Mutating a nanobody against a PemK/MazF family toxin

The target is a bacterial PemK/MazF family toxin from a type II toxin-antitoxin system: MTNFNFGDVVLLPFPFTNQTNTKQRPAVIISSQIYNITRPDVVVMAITSKQKQDADPLTLKLKNWEIAGLLKQSCIKPVMATIEKNIIVKKLGHLPPEDLQPLEHLIQKVLGNAN

The starting binder is a 122-residue nanobody: QVQLVESGGGSAQPGGSLRLSCAVSGSLSDAFSLGWFRQAPGKQRELVARILSETGFINYADSVKGRFTISRDNGWNTVYLQSNSLKPEDSAVYYCNVLESIDEGYTIEDYWGQGTQVTVSS

Here is the predicted structure of the unmutated complex.
């Protein structure tokens, strides 16, 4: 029923370390439209507001986190998961083009055999 | 623990106005959003408007821009939605919502009111 698109920012009960944790965390949908329409699941990347040193090449600071519905300055981490659509609690927002293009580059850096 | 109570719903004519209020009780962290969602029969609950505590940034759904205004009191004890130029498609149950960041953003808490009905006649 709910349509999810590449660049949607969602809230989900996504455990990163403790399987008994029911805490809700933000993530961005990185799966394509064909994937999202045809399958019961989506692929996401984790979002965090926790700051690291600035020179991490596999993280992306979000320029427009506010319009995307995040509560604090945030970045996308190279942590991916495939999740069922029905566990997504809500859509918080959508990344504008200024953040989408760098996100596409981040995905290419993290996945595949590119040099 | 946060509690949210909506008021101000009711019936309106097309082109009319309603002012919704949400009373917020309990303690909030330093980083939260406070706002309104709505759900019409057979539709998904959708964002209407929200204010971010960190920066004061305000989001409006495209469908309400220029017609609806969200505001709050200085203490974040009440959030308002001034709904002008009402249309039949604005008919829905309107819910007050708080998202609250804890654990420095690792965890988001999601609080909802019980909702207030807005009905715009044709």
């Amino acid at each position: 029923m709910t349509n999810f698109n590449f660049g949607d920012v969602v809230l989900l009960p996504f455990p990163f370390t403790n399987q008994t944790n029911t805490k809700q965390r933000p993530a961005v949908i990185i799966s394509s439209q064909i994937y999202n329409i045809t399958r019961p699941d989506v692929v996401v990347m984790a979002i965090t507001s926790k700051q690291k040193q600035d020179a991490d090449p596999l993280t992306l600071k979000l320029k427009n986190w506010e319009i995307a519905g995040l509560l604090k300055q945030s970045c996308i981490k190279p942590v991916m998961a495939t999740i069922e659509k029905n566990i997504i609690v809500k859509k918080l927002g959508h990344l504008p083009p200024e953040d989408l293009q760098p996100l596409e580059h981040l995905i290419q850096k993290v996945l595949g055999n590119a040099n | 623990q946060v509690q949210l109570v909506e008021s101000g719903g009711g019936s309106a004519q097309p082109g009319g106005s309603l002012r919704l209020s949400c009373a917020v009780s309990g303690s909030l962290s330093d980083a939260f959003s406070l706002g309104w969602f709505r759900q019409a029969p057979g539709k998904q609950r959708e964002l209407v408007a929200r204010i971010l505590s960190e920066t004061g940034f305000i989001n409006y759904a495209d469908s309400v821009k220029g017609r609806f205004t969200i505001s709050r009191d200085n203490g974040w004890n009440t959030v308002y939605l001034q709904s002008n130029s009402l249309k039949p498609e604005d008919s829905a149950v309107y819910y007050c919502n708080v998202l609250e960041s804890i654990d420095e953003g690792y965890t988001i808490e999601d609080y909802w009111g019980q909702g207030t009905q807005v009905t715009v006649s044709s």

Numbering runs sequentially along each chain, without an antibody scheme. In the starting complex, CDR2 lies against target W65, E66 and I67 on a helix. CDR3 follows the target strand from K23 to R25 and reaches the loops bearing S49, K50 and L71. Binder F37, N97, D110 and W112 gather around target K90. All structures and binding outcomes here are computed, and none is measured.

1. The L52K+F57R+E104D mutant is predicted to be a greatly impaired binder. In the starting design, binder L52 and F57 rest against the target helix, while E104 forms a salt bridge with target K50. Two positive side chains might seem to suit target E66, but they replace hydrophobic packing, and aspartate has less reach than glutamate. The mutant cannot be placed reliably, so these are only possible causes.

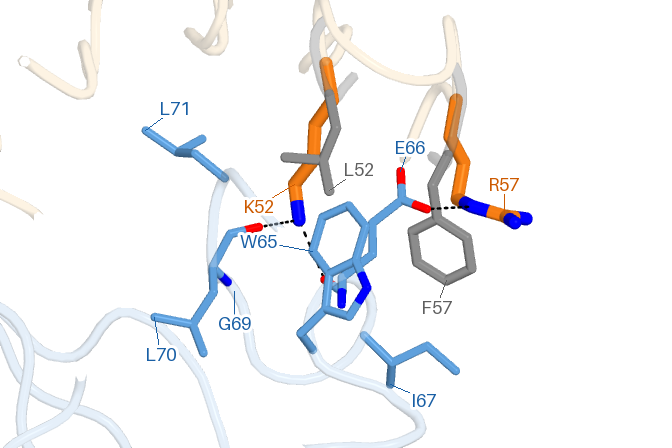
L52K and F57R near target W65, E66 and I67, with old side chains gray, new ones orange and target residues blue. Only one of the repeated predictions is pictured each time, with dashes for its possible hydrogen bonds; the text follows the consensus of the predictions, so the two can differ.

2. R50E+T107H is expected to bind far less tightly than the starting design. Binder R50 donates a hydrogen bond to the backbone of target L92, and T107 lies against target K23. Glutamate cannot donate that bond, which may matter, though there is no dependable model of the new contacts.

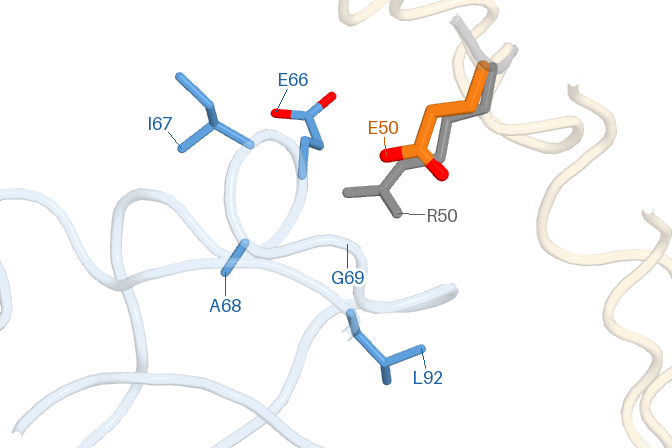
R50E, laid onto the earlier design's pose, near target E66, G69 and L92.

3. With E100F+I108R+D110Y in place, predicted binding falls steeply. Binder E100 only grazes the target, but I108 sits against target L11 and L71, and D110 pairs with target K90. The mutant's pose is uncertain. Putting a charge among leucines and removing a salt bridge are both plausible costs.

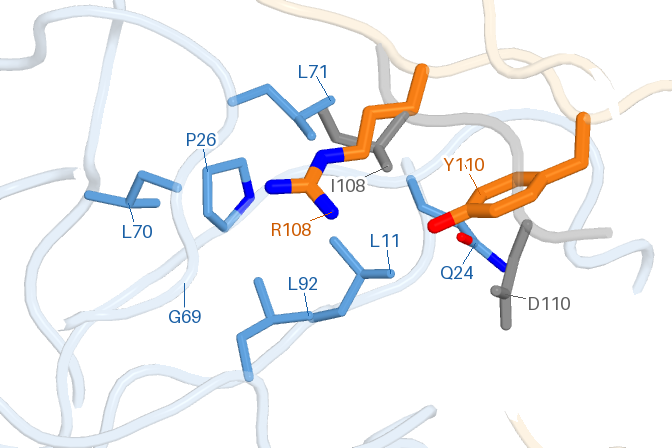
I108R and D110Y near target L11, Q24 and L71.

4. Relative to the starting design, F32Y+R50D+I108L greatly lowers predicted affinity. Binder F32 is marginal to the interface. Aspartate cannot replace the bond from R50 to target L92, and leucine branches differently from I108 where it meets target L11 and L71. No trustworthy pose emerges to tell these effects apart.

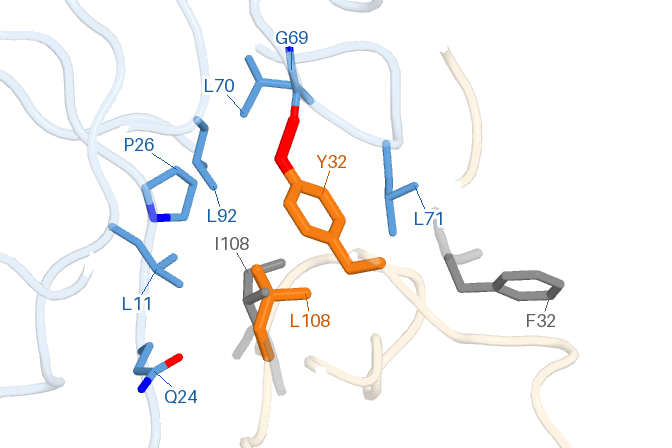
I108L and F32Y near target L11, P26 and L71.

5. For R50W+F57E, the computed verdict is a much poorer binder. A rigid indole replaces the arginine reaching target L92, and an acid replaces the ring lying on target E66 and I67. Repulsion from E66 is a reasonable guess, but the complex is too uncertain to show it.

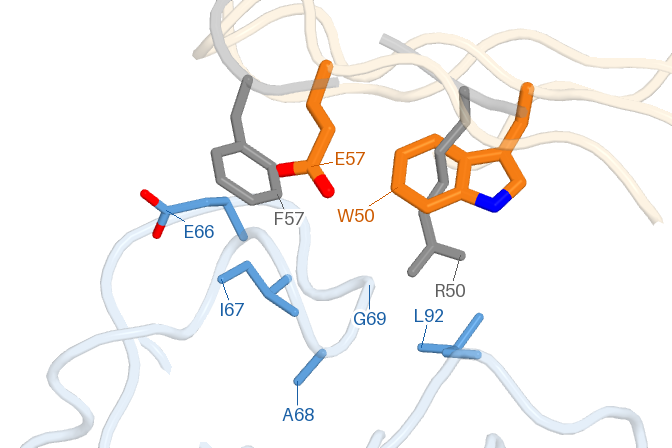
R50W and F57E near target E66, I67 and L92.

6. A31D+E100F+S101W is predicted to bind less tightly than the starting design. Binder D31 adds a salt bridge to its contact with target K72, and position 100 stays peripheral. Where S101 meets target L71, tryptophan also covers target P26, T48, S49 and K72. Binder D103, however, loses its salt bridge to target K23. That loss or crowding by the indole may outweigh the gains, but the contacts do not settle it.

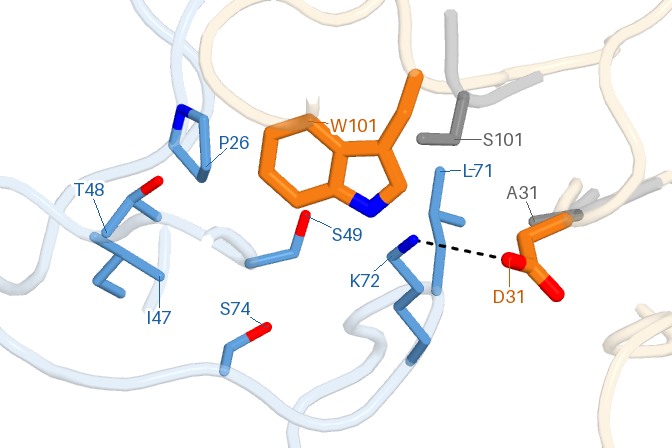
S101W and A31D near target P26, S49, L71 and K72.

7. With R50H+I108G, modelled binding drops sharply. Histidine is probably too short to reach target L92 as arginine does. Glycine removes the side chain touching target L11 and L71, and may loosen the backbone paired with target Q24. There is no reliable pose to check this against.

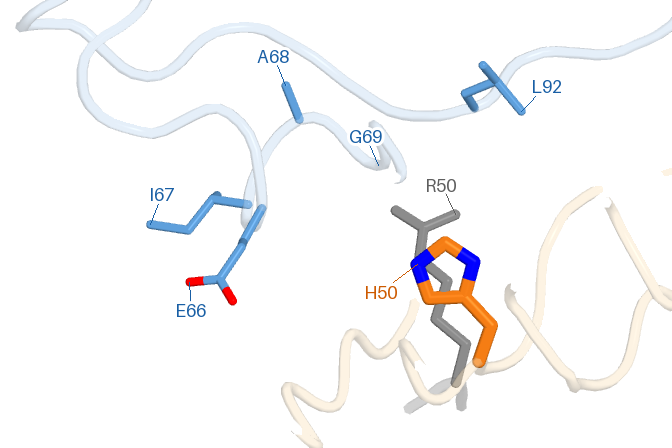
R50H near target I67, G69 and L92.

8. Against the starting design, L52I+Y106G raises predicted affinity. Binder residue 52 shifts from target E66 to G69 and L71, a more natural setting for a hydrocarbon side chain. Y106 leans on target K50 and bonds through its backbone to target R25, whereas G106 bonds to target S49. Binder S101 and D103 gain hydrogen bonds to target K72, and E104 pairs backbones with target K50, although A31 and T55 lose contacts. Glycine may let CDR3 settle closer, but neither mutation is tested alone. Both carry forward in the best design so far.

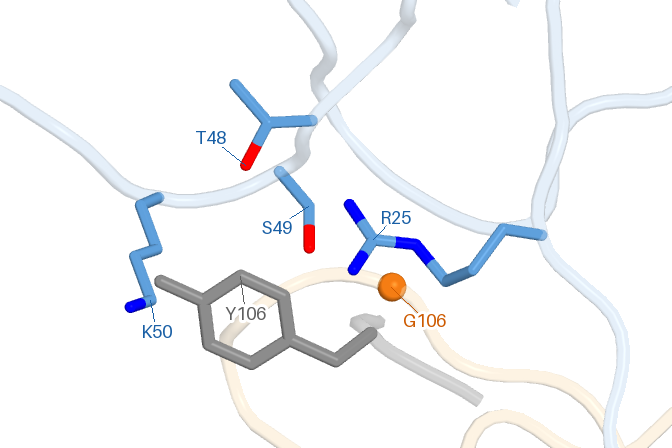
Y106G near target R25, T48, S49 and K50.

9. Adding E54Y+T55Y gives a weaker predicted binder. Binder residue 54 touches target W65 as either glutamate or tyrosine, while residue 55 gives up W65 and only skims target E66. The larger rings seem to find little extra surface on the helix.

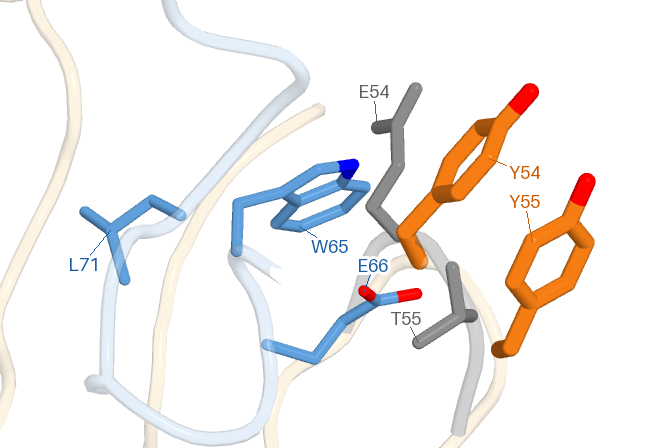
E54Y and T55Y near target W65, E66 and L71.

10. R50L+N59R+D110S is expected to bind far more weakly than the best design so far. Binder L50 makes no lasting contact, while R59, peripheral as asparagine, takes over the bond to the target L92 backbone and adds one to that of I67. S110 loses the salt bridge to target K90, and binder D103 lets go of target K72. The relocated arginine apparently cannot cover these combined losses.

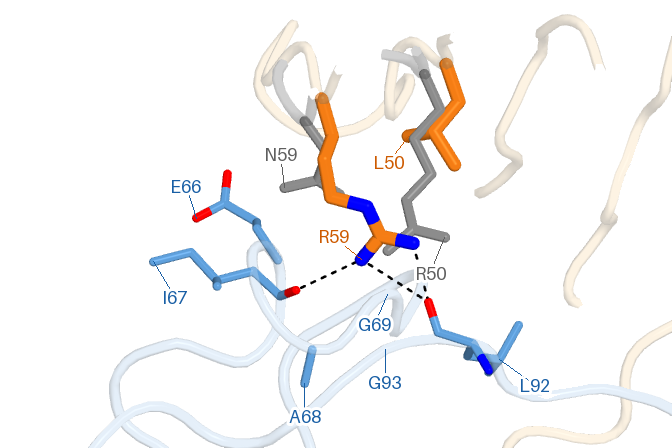
N59R and R50L near target I67, G69 and L92.

11. With I52V+G106S in place, computed binding falls a long way. Binder residue 52 leaves target G69 and L71 for W65, and the backbone of residue 106 switches from target S49 to R25. Binder R50 moves from target L92 to E66, and S101 and D103 lose their bonds to target K72. These small substitutions appear to undo much of the arrangement gained in mutant 8.

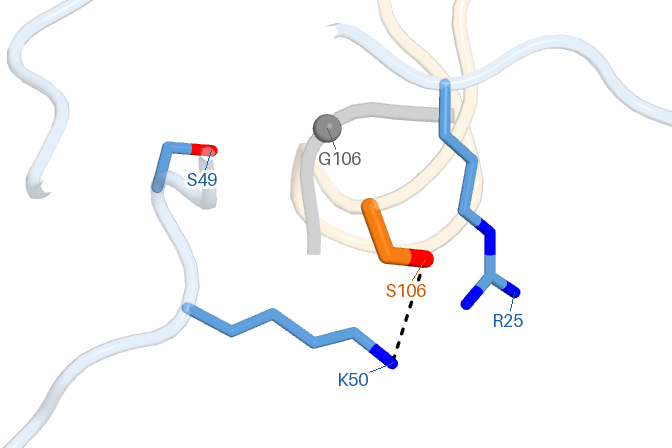
G106S near target R25, S49 and K50.

12. Compared with the best design so far, I102V+T107V sharply lowers predicted affinity. Shortening binder I102 removes its contact with target K23. V107 keeps the threonine's contacts with target K23 and R25 and adds F14, while binder D103 loses its bond to target K72. The missing methyl or hydroxyl may help shape CDR3, but the contacts hardly explain so large a drop.

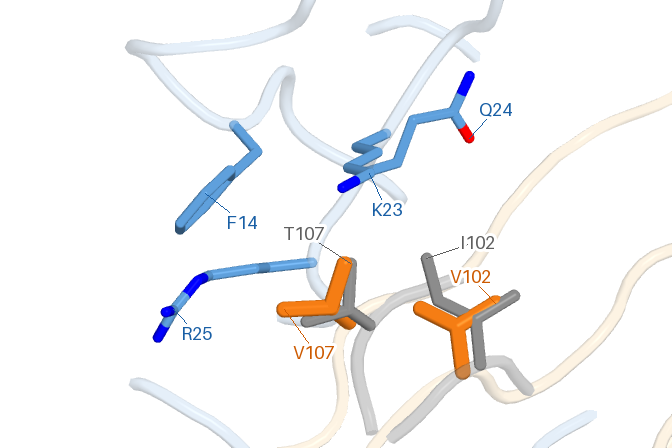
T107V and I102V near target F14, K23 and R25.

13. A31Q+S101A is predicted to be a roughly equivalent binder. Alanine gives up the hydrogen bond from binder S101 to target K72 and most of its contact with target L71. Meanwhile the longer Q31 reaches K72 and bonds to it. One polar partner may simply substitute for another, and neither mutation is kept.

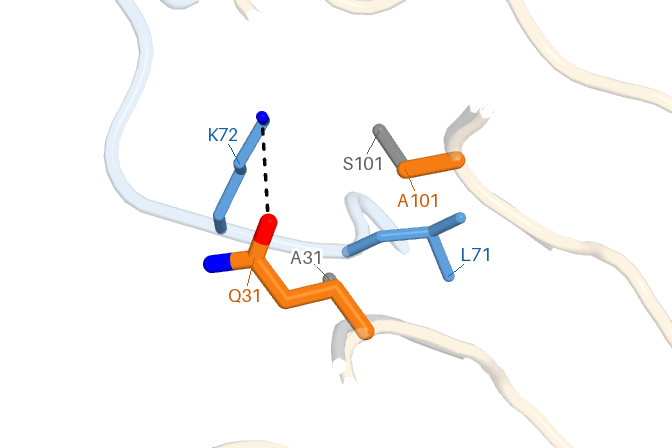
A31Q and S101A near target L71 and K72.

14. I52L+S101D is modelled as binding less tightly than the best design so far. Binder L52 returns from target G69 and L71 to E66. D101 turns the serine's hydrogen bond with target K72 into a salt bridge and also bonds to target S49, but binder D103 loses its backbone bond to K72. As in mutant 6, a new charge pair with this lysine comes without a net gain, though the reversion at 52 could be responsible here.

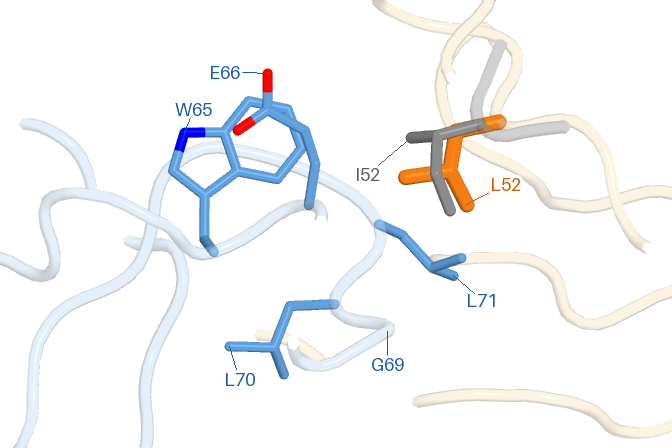
I52L near target E66, G69 and L71.

15. With S33F+F57W, predicted binding falls. Binder F33 reaches target G69 and L71, where serine makes little contact, and W57 keeps the phenylalanine's hold on target E66 and I67. Yet binder R50 loses its bond to target L92, S101 loses its bond to target K72, and T55 slides from target W65 to E66. The added bulk may displace these neighbours.

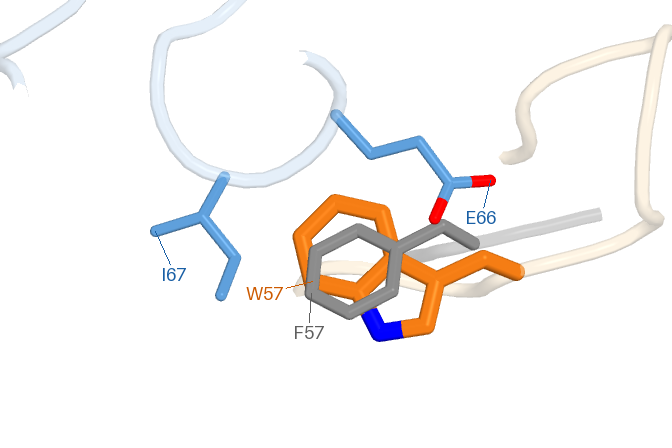
F57W near target E66 and I67.

16. With the best design so far as the baseline, F32H+E54L+G105D raises predicted affinity. Binder residue 32 still only brushes target L71, while residue 54 moves from target W65 to K72, whose long aliphatic stem can suit a leucine. D105 keeps the glycine's backbone bonds to target R25, T48 and S49. Its charge may suit this basic patch, although no salt bridge appears. Binder E109 and D110 gain hydrogen bonds to target T22, and A31 regains target K72. All three mutations are kept, with their separate contributions unknown.

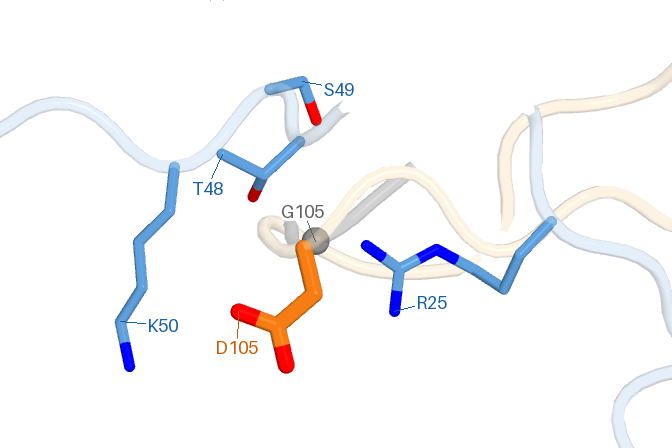
G105D near target R25, T48, S49 and K50.

The best design overall carries F32H+L52I+E54L+G105D+Y106G and is predicted to bind far better than the start, with a confidently modelled interface: QVQLVESGGGSAQPGGSLRLSCAVSGSLSDAHSLGWFRQAPGKQRELVARIISLTGFINYADSVKGRFTISRDNGWNTVYLQSNSLKPEDSAVYYCNVLESIDEDGTIEDYWGQGTQVTVSS

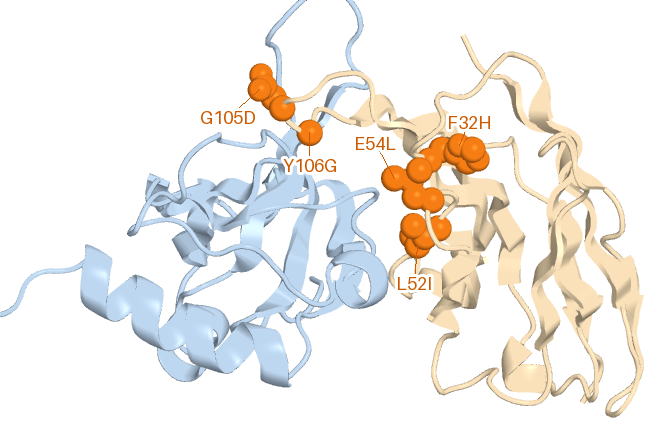
The final complex, with the target pale blue, the binder pale orange and side chains that differ from the start as orange spheres.

The predictions favor a binder whose CDR3 backbone fits closely to the target, with binder residues 104 to 106 bonding around target S49, and I108 and D110 pairing with target Q24 and T22. Glycine at 106 suits this arrangement, and 105 accepts aspartate. The favored binder side chains include isoleucine at 108 against target L71, an acid at 110 for target K90, and I102 and T107 along target K23. Target K72 takes a neutral hydrogen-bonding partner such as binder S101, along with the backbone of D103.

In CDR2, the predictions favor arginine at 50 for the target L92 backbone, isoleucine at 52 beside target G69, leucine at 54 against target K72, and phenylalanine at 57 on the target helix. Every mutant combines mutations, so each preference is an inference. Still, all mutants replacing binder R50, I108 or D110 fare far worse, and those with larger rings at 33, 54, 55, 57 or 101 also lose ground. Those changes are the ones to avoid, along with new contacts that come at the expense of existing backbone hydrogen bonds.